Researcher: This site mixes acidic side chains and small greasy patches on helices with a glycine-rich tail, so a binder has to satisfy polar groups while finding something firm to grip. The target is a Rho termination factor N-terminal domain-containing protein from Paenibacillaceae, and the binder is an antibody Fv.

Target sequence: MIVTPNLIAVNHNGHRYVPGEEFEIDRAGYARIAGHLDVIDDEDKPAAEKPLEKQSVAELKAYAELHNIDLGDADKKPAILAAILAAQQAGGAPNGGTGDGDQQ

Starting heavy and light chains: VH: QVQLVETGGGLVQPGGSLRLSCEASEIPISEYVMTWVRQAPGKGLEWVSLITKSGIVILSDSLKGRFTVSRDNSKNTMNLEMNSLRAGDTAVYYCARQGRNGRMSLDVWGQGTTVTVSS VL: AIQLTQSPSSLSASVGDRVTITCQATHDIRGYLNWYQQKPGKAPKLLIYDASRLATGVPSRFSGSGFGTTFTFTISSLQPEDIATYFCHQSRGLYQIFGPGTKVEIK

Folding the sequences together gives this model.
Amino acid sequence: MIVTPNLIAVNHNGHRYVPGEEFEIDRAGYARIAGHLDVIDDEDKPAAEKPLEKQSVAELKAYAELHNIDLGDADKKPAILAAILAAQQAGGAPNGGTGDGDQQ
Amino acid sequence: QVQLVETGGGLVQPGGSLRLSCEASEIPISEYVMTWVRQAPGKGLEWVSLITKSGIVILSDSLKGRFTVSRDNSKNTMNLEMNSLRAGDTAVYYCARQGRNGRMSLDVWGQGTTVTVSS
Amino acid sequence: AIQLTQSPSSLSASVGDRVTITCQATHDIRGYLNWYQQKPGKAPKLLIYDASRLATGVPSRFSGSGFGTTFTFTISSLQPEDIATYFCHQSRGLYQIFGPGTKVEIK
């Protein structure tokens, strides 16, 4: 798949890419840093979903609410994306046990 | 006991409009992500939309421009406005609640309201 | 969009049998996979969330496992009240996707 950094430069395989530079990445590499990338071309159809970096501010805020990600004071897209990516890398797989929700 | 009750289903002509309501008991609906899911007769479940705690609405791409979602916190309801209805919109419509604390599963469901689009 | 497949589409088994249903995603959804039971004429009911967690009040004969793209739902000893259609549901993205369902019947 062909991608470009969306907001900040990324390092991939020892090479630094700035926003607007296109490079090839496999799905495993993409999955690790997807929040920093815009998809230019994906030959491996069907596409999973619209990349996070292509989503609107409203969609990203909704995403954070669904995933219980604290955005803090983030209000603009770059900060929101950074917060979401950081939470995804820190959280790993969902491990929630039986919670203390209002149900029951 | 938490309950969700859908109302507003019925028979409509193609091109018509209908408004569904989902009323919650024992919880403030604004404190949860709320979801509409539909099921055509004999078919599987299809996600329609959600509304977040902050009021952000996300709709299925195929339904944009025809359906809208709103929430009335004073009545503790979520609403689905359906316009330009087609035969393919015939379904049972469920409202459902997302669990808290980062659970993204739908842990409470209403019993559904039936929409039939037929000439 | 992410698609989910379920296999088998239907099955028939005896009371006491072990039943296994597989859900496969076209893309990595990590552990964001939930399972619902829908009995005839009823609303869906959450059984399993986050791939393997039992919802409150769900009997322990139900279980789930998996991570990434392949997920398994198991009924360890099928009971008559388990006649239903079972749906997987991926919740990783904004757009929620349900599997096509697996219909379970008693012989």

Modeller: Every structure and binding effect here is a computed prediction, and none is a measurement. Numbering is sequential along each chain. Binder residues are labelled heavy or light, and the rest belong to the target.

Researcher: Would heavy M104G, in CDR-H3, be a gain or a loss for binding?

Modeller: A large predicted gain. The methionine rests against target L66 and H67, whereas glycine only grazes L66. But the binder resettles: heavy R103 meets H67, heavy G102 makes a backbone hydrogen bond to N68, and heavy R97 bonds to the D102 backbone. Removing bulk may let the loop sit better. This becomes the running best.

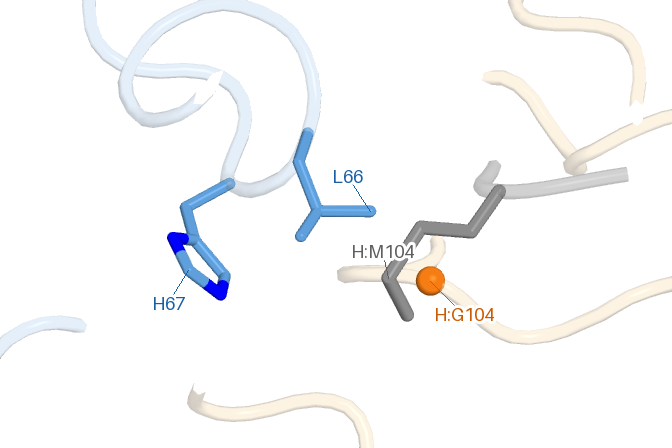
Heavy M104G beside target L66 and H67, with the old side chain gray, the new one orange and target residues blue. Dashes in these pictures mark polar contacts in a single prediction; a bond that most other predictions lack is treated as absent in the text.

Researcher: If light Y49R in the framework and light R92H in CDR-L3 go in, is the complex more or less stable?

Modeller: Less stable, by prediction. The tyrosine brushes target T98 and G99, while arginine finds no lasting partner. The new histidine keeps the backbone bond to H67, but the binder moves and heavy R97 loses D102. Neither replacement can be blamed individually.

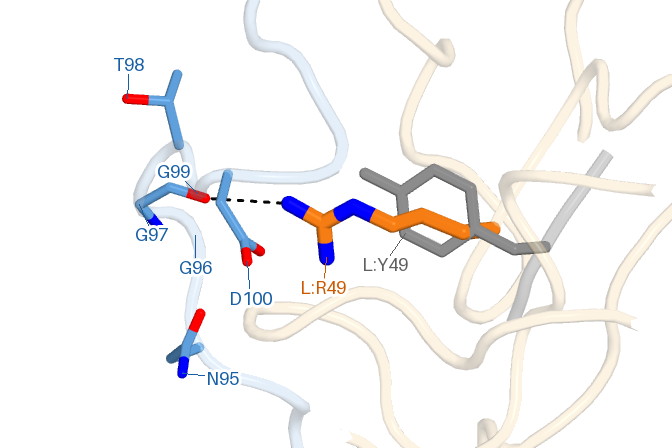
Light Y49R with the target stretch from N95 to D100.

Researcher: Predict the consequence of heavy G102A, in CDR-H3, with light L94G, in CDR-L3, for target engagement.

Modeller: Probably much weaker engagement. The alanine keeps the bond to target N68 and adds one to G97. Light L94, however, lies against E59, A62 and Y63 and bonds to E49 through its backbone, and glycine gives all that up. Losing this helix contact is a plausible cause, though the pair leaves it unproven.

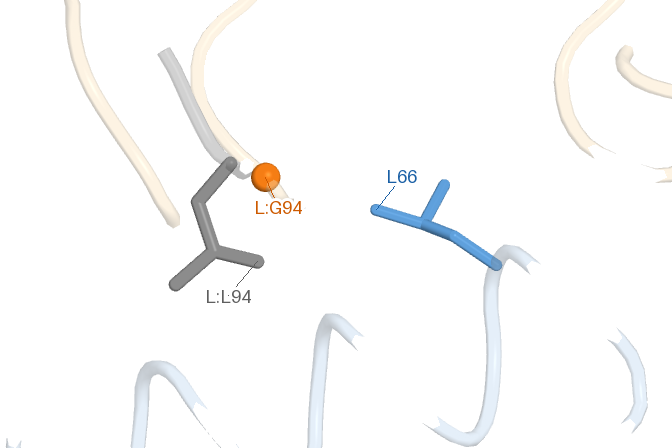
Light L94G near target L66, with the old binder laid onto the new pose.

Researcher: Is the heavy V33K variant, in CDR-H1, worse at binding than the running best?

Modeller: Yes, far worse in the prediction. The valine just reaches target E65, so lysine might seem a natural charge partner. Yet no reliable arrangement of the complex emerges. A long, charged side chain may not fit there, but no trustworthy contacts are available to confirm that.

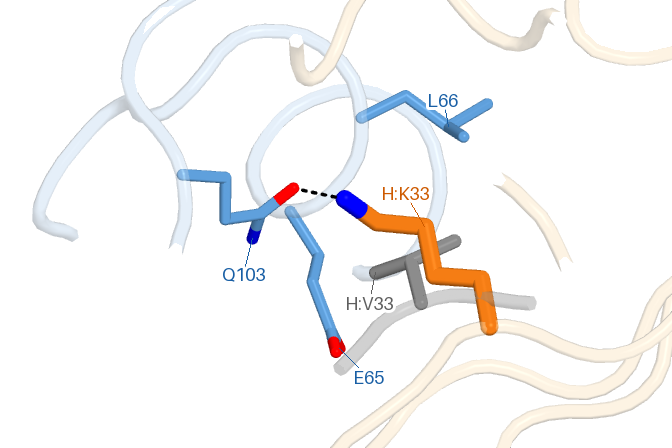
Heavy V33K with target E65, L66 and Q103.

Researcher: Does heavy G102T reduce the binder's affinity?

Modeller: No, predicted affinity stays about as it is. Threonine preserves the bond to target N68, which uses the binder's backbone and so need not depend on the side chain. Light H27 picks up A47 without evident benefit. The glycine stays.

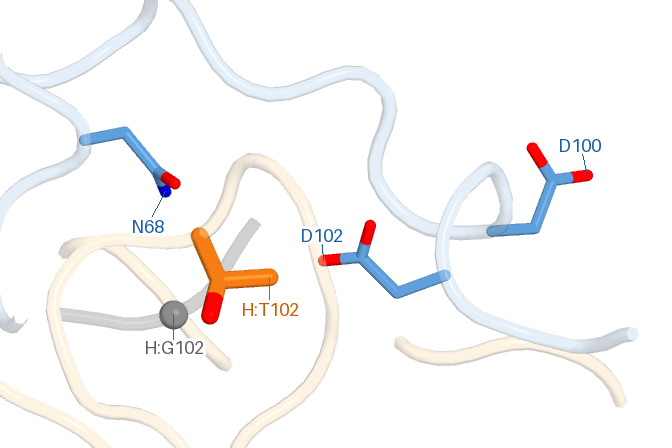
Heavy G102T with target N68, D100 and D102.

Researcher: Would heavy G104L be a gain or a loss?

Modeller: A predicted loss. Leucine restores the contact with target L66 and H67 that methionine had, but the binder shifts and the contacts gained by heavy R97, G102 and R103 disappear. Both bulky residues trail glycine, suggesting that room here is worth more than direct hydrophobic contact.

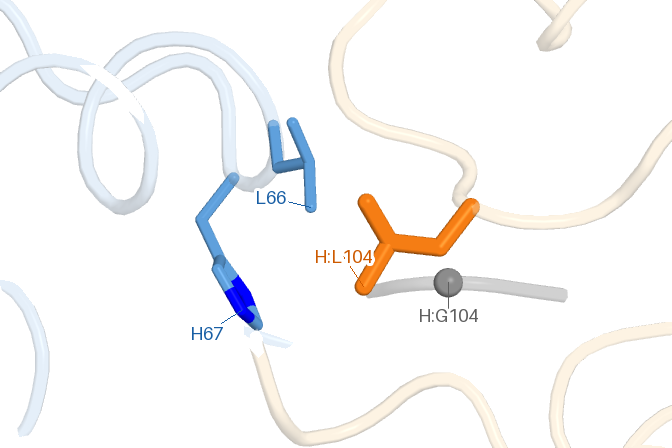
Heavy G104L against target L66 and H67.

Researcher: With light G31D in CDR-L1, is the complex more or less stable?

Modeller: More stable, as modelled. Glycine has no consistent target contact, and aspartate merely skims target G92. Light Y49 gains T98 and light R53 gains P94, while heavy G102 loses its N68 bond. The benefit may be indirect, through how the light chain meets the tail. This is the new running best.

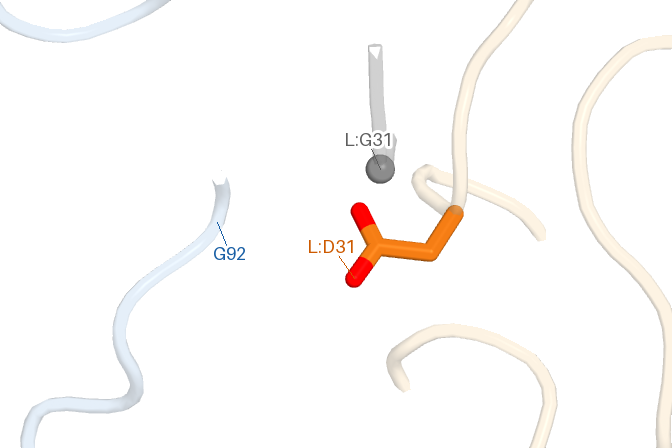
Light G31D near target G92.

Researcher: What does light L94F do to target engagement?

Modeller: It probably weakens it greatly. Phenylalanine keeps the leucine's contacts with target E49, E59, A62 and Y63, and even adds Q55. But the binder is displaced, with heavy I56 leaving K61 and heavy Y32 leaving D102. The ring seems too large for a spot that leucine fits.

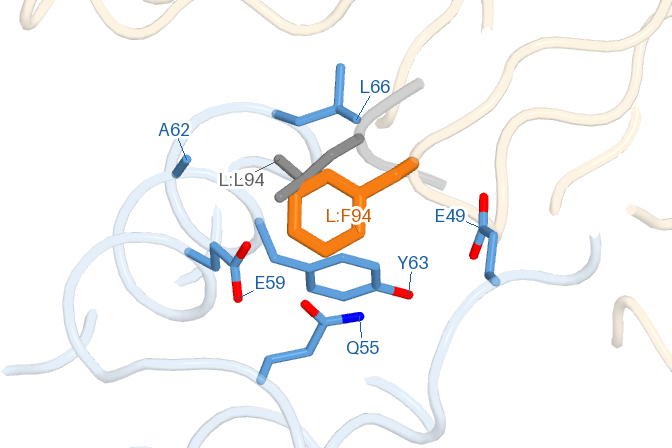
Light L94F among target E49, Q55, E59, A62, Y63 and L66.

Researcher: Is the light A55H variant, in CDR-L2, worse than the running best?

Modeller: No, their predicted binding is comparable. Neither residue holds a contact with the target. Heavy Y32 and heavy R100 lose their links to target D102 at no clear cost, hinting that those tail contacts are dispensable. Alanine stays.

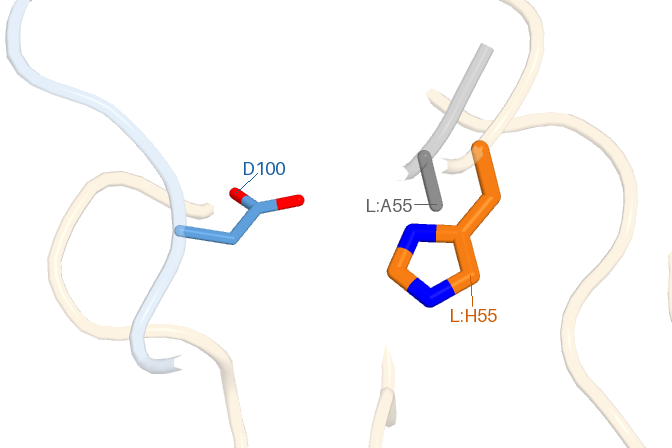
Light A55H with target D100.

Researcher: Do heavy R103A, in CDR-H3, and light Y95F, in CDR-L3, together reduce affinity?

Modeller: Yes, they are expected to. Alanine still touches target H67, and phenylalanine still meets E49, but without the tyrosine hydroxyl the hydrogen bond to E59 is gone. The binder also shifts, and heavy N101 loses its backbone bond to N68. Either replacement could contribute.

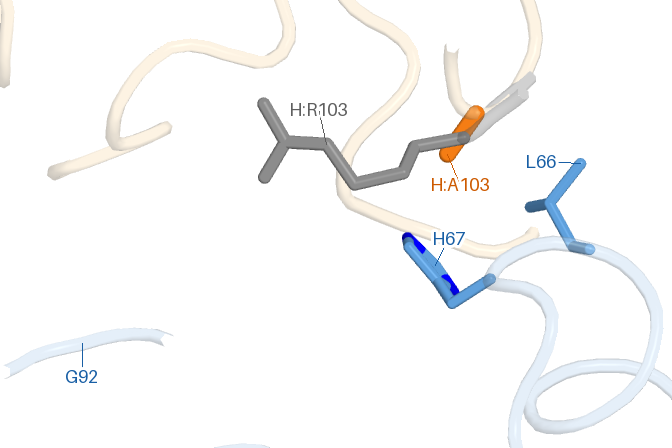
Heavy R103A with target L66, H67 and G92.

Researcher: Is light Y49V a gain or a loss?

Modeller: Neither one, in the prediction. Tyrosine lies along target G97 and T98, whereas valine meets D100 in a shifted complex, and light R53 lets go of P94. The tail appears able to trade one contact for another. Tyrosine is kept.

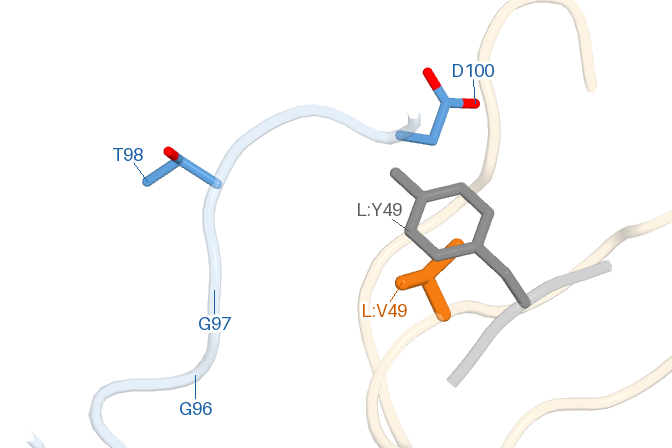
Light Y49V with target G96, G97, T98 and D100.

Researcher: If light S91T goes into CDR-L3, is the complex more or less stable?

Modeller: About equally stable, as computed. Both residues bond to target H67 through their backbone, which an extra methyl group leaves intact. Heavy L50 gains L66 while some tail contacts lapse, and the running best is unchanged.

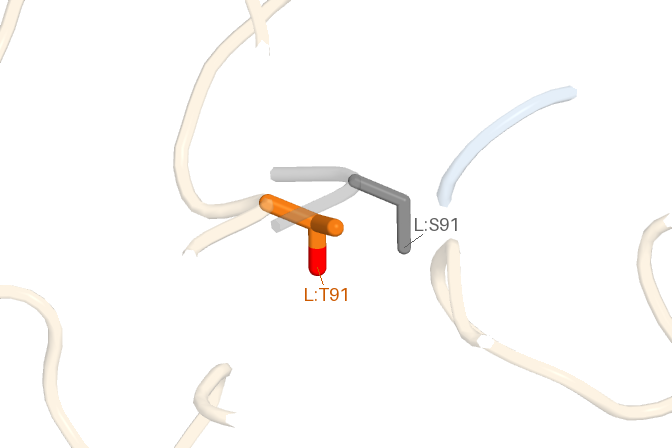
Light S91T, with no target residue close enough to be drawn.

Researcher: Predict the consequence of heavy R103N for engagement.

Modeller: Probably weaker engagement. Arginine lies against target H67, while the shorter asparagine only brushes L66 and H67. The binder moves, heavy N101 loses N68, and light Y49 loses G97 and T98. The same losses accompany the alanine variant, so the long arginine may help hold the binder in position.

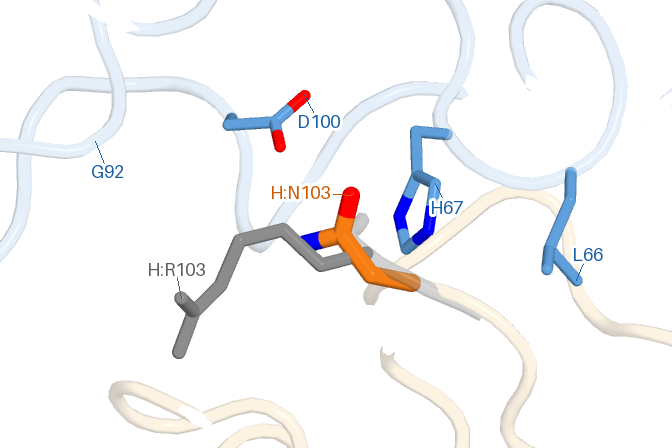
Heavy R103N with target L66, H67, G92 and D100.

Researcher: Is the variant with light T56D, in CDR-L2, and light G93R, in CDR-L3, worse than the running best?

Modeller: No, they are predicted to be comparable. Arginine forms a salt bridge with target E49, which glycine scarcely reaches. Meanwhile aspartate drops the threonine's hydrogen bond to D100, perhaps because like charges repel, and heavy Y32 and R100 lose D102. Gains and losses may cancel, and neither replacement is kept.

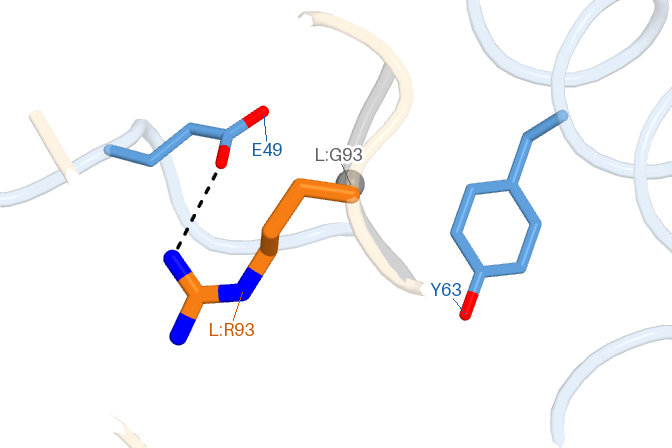
Light G93R with target E49 and Y63.

Researcher: Do light R92F and light G93N, neighbours in CDR-L3, reduce affinity?

Modeller: No, they raise predicted affinity. Light position 92 keeps its backbone bond to target H67 and adds one to Y63. Asparagine makes only glancing contact, with Y63 and L66 where glycine had E49 and L66. As the binder shifts, heavy I58 meets E59 and heavy D61 bonds to the A47 backbone. Better seating on the helices may explain it, but the credit belongs to the pair. Both enter the running best.

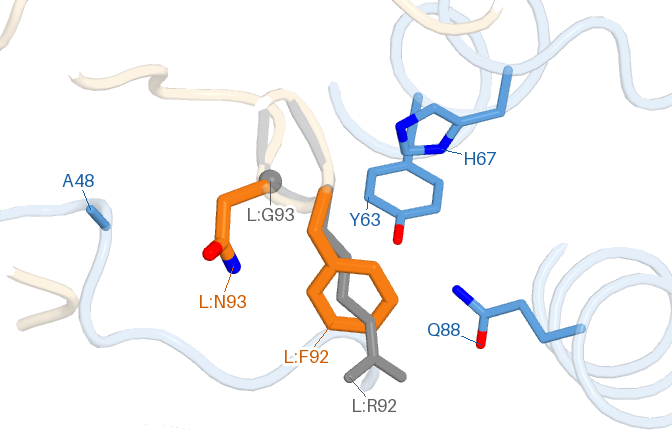
Light R92F and G93N with target A48, Y63, H67 and Q88, the old binder laid onto the new pose.

Researcher: Would light R30W, in CDR-L1, with light L94W be a gain or a loss?

Modeller: A large predicted loss. The arginine bonds to the backbone of target Q88, and the leucine fits against E59, A62 and Y63. With both tryptophans, the complex has no dependable placement. Crowding at light 94 would agree with the phenylalanine result, but light R30W may also matter.

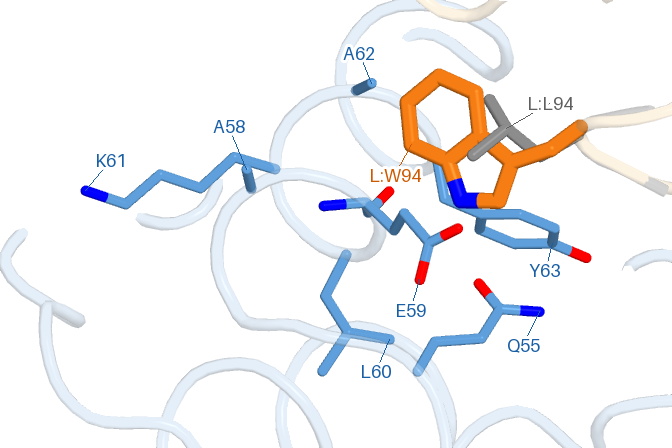
Light L94W beside target Q55 and A58 to Y63, with the variant laid onto the earlier design's pose.

Researcher: With heavy N101Y and heavy R103W in CDR-H3, is the complex more or less stable?

Modeller: Much less stable, by prediction. Where asparagine grazes target N68 and G96, tyrosine spreads along G99 to D102 and bonds to the G101 backbone. Tryptophan keeps the arginine's H67 contact and adds N68, A93 and P94. The binder shifts and heavy D61 loses some contact with A47. These changes do not explain so large a drop, though gripping a flexible tail may bring little reward.

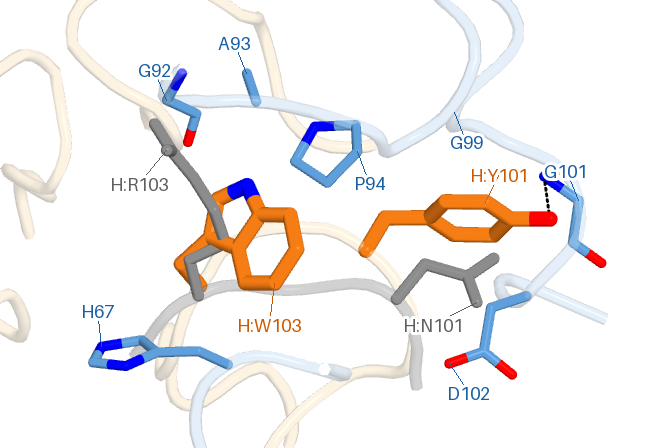
Heavy R103W and N101Y with target H67, G92, A93, P94, G99, G101 and D102.

Researcher: What do heavy G102T and light A55H together do to engagement?

Modeller: Probably nothing appreciable. The glycine skims target L66 to N68, and the alanine has no stable partner. Both new side chains reach D100, the histidine with a hydrogen bond, but heavy D61 loses its bond to A47 and light Y95 leaves A47 and A48. Each replacement is also neutral alone in an earlier design. Neither is carried forward.

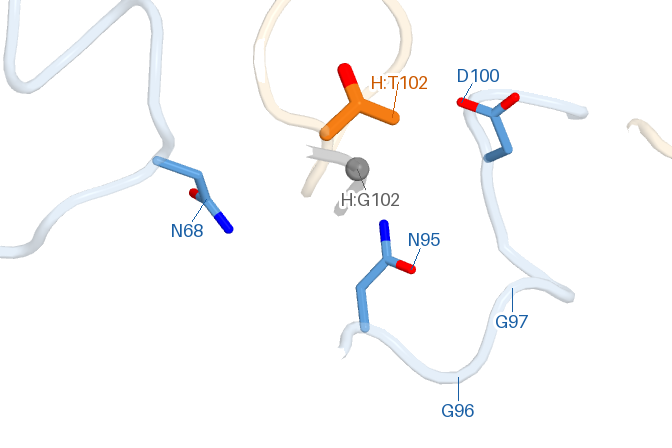
Heavy G102T with target N68, N95, G96, G97 and D100.

Researcher: Which design comes out best overall?

Modeller: The one carrying heavy M104G with light G31D, R92F and G93N. It is predicted to bind far better than the start, and its interface is modelled with confidence.

Final heavy and light chains: VH: QVQLVETGGGLVQPGGSLRLSCEASEIPISEYVMTWVRQAPGKGLEWVSLITKSGIVILSDSLKGRFTVSRDNSKNTMNLEMNSLRAGDTAVYYCARQGRNGRGSLDVWGQGTTVTVSS VL: AIQLTQSPSSLSASVGDRVTITCQATHDIRDYLNWYQQKPGKAPKLLIYDASRLATGVPSRFSGSGFGTTFTFTISSLQPEDIATYFCHQSFNLYQIFGPGTKVEIK

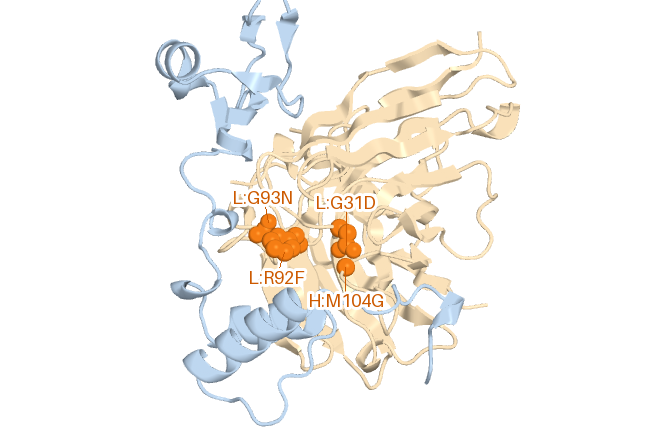
The whole final complex, with the target pale blue, the binder pale orange and side chains that differ from the start as orange spheres.

Researcher: So what does this target want from a binder?

Modeller: The predictions favor a close fit around target A58 to N68. Small hydroxyl side chains at heavy T52 and S54 bond to E65, while aliphatic heavy I56 and I58 cover the helix around A62. Light 94 suits a medium-sized hydrophobic leucine, and light Y95 supplies a hydroxyl to E59. Target H67 takes backbone bonds from light S91 and F92, with light Y32 and the long heavy R103 alongside. Glycine is favored at heavy 104, aspartate at light 31, and phenylalanine with asparagine at light 92 and 93.

The predictions argue against bulk at heavy 104, aromatic rings at light 94, lysine at heavy 33 and shortening heavy R103. Heavy R97 and R100 form salt bridges with target D102, but extra contact with that tail is no reliable route to stronger predicted binding.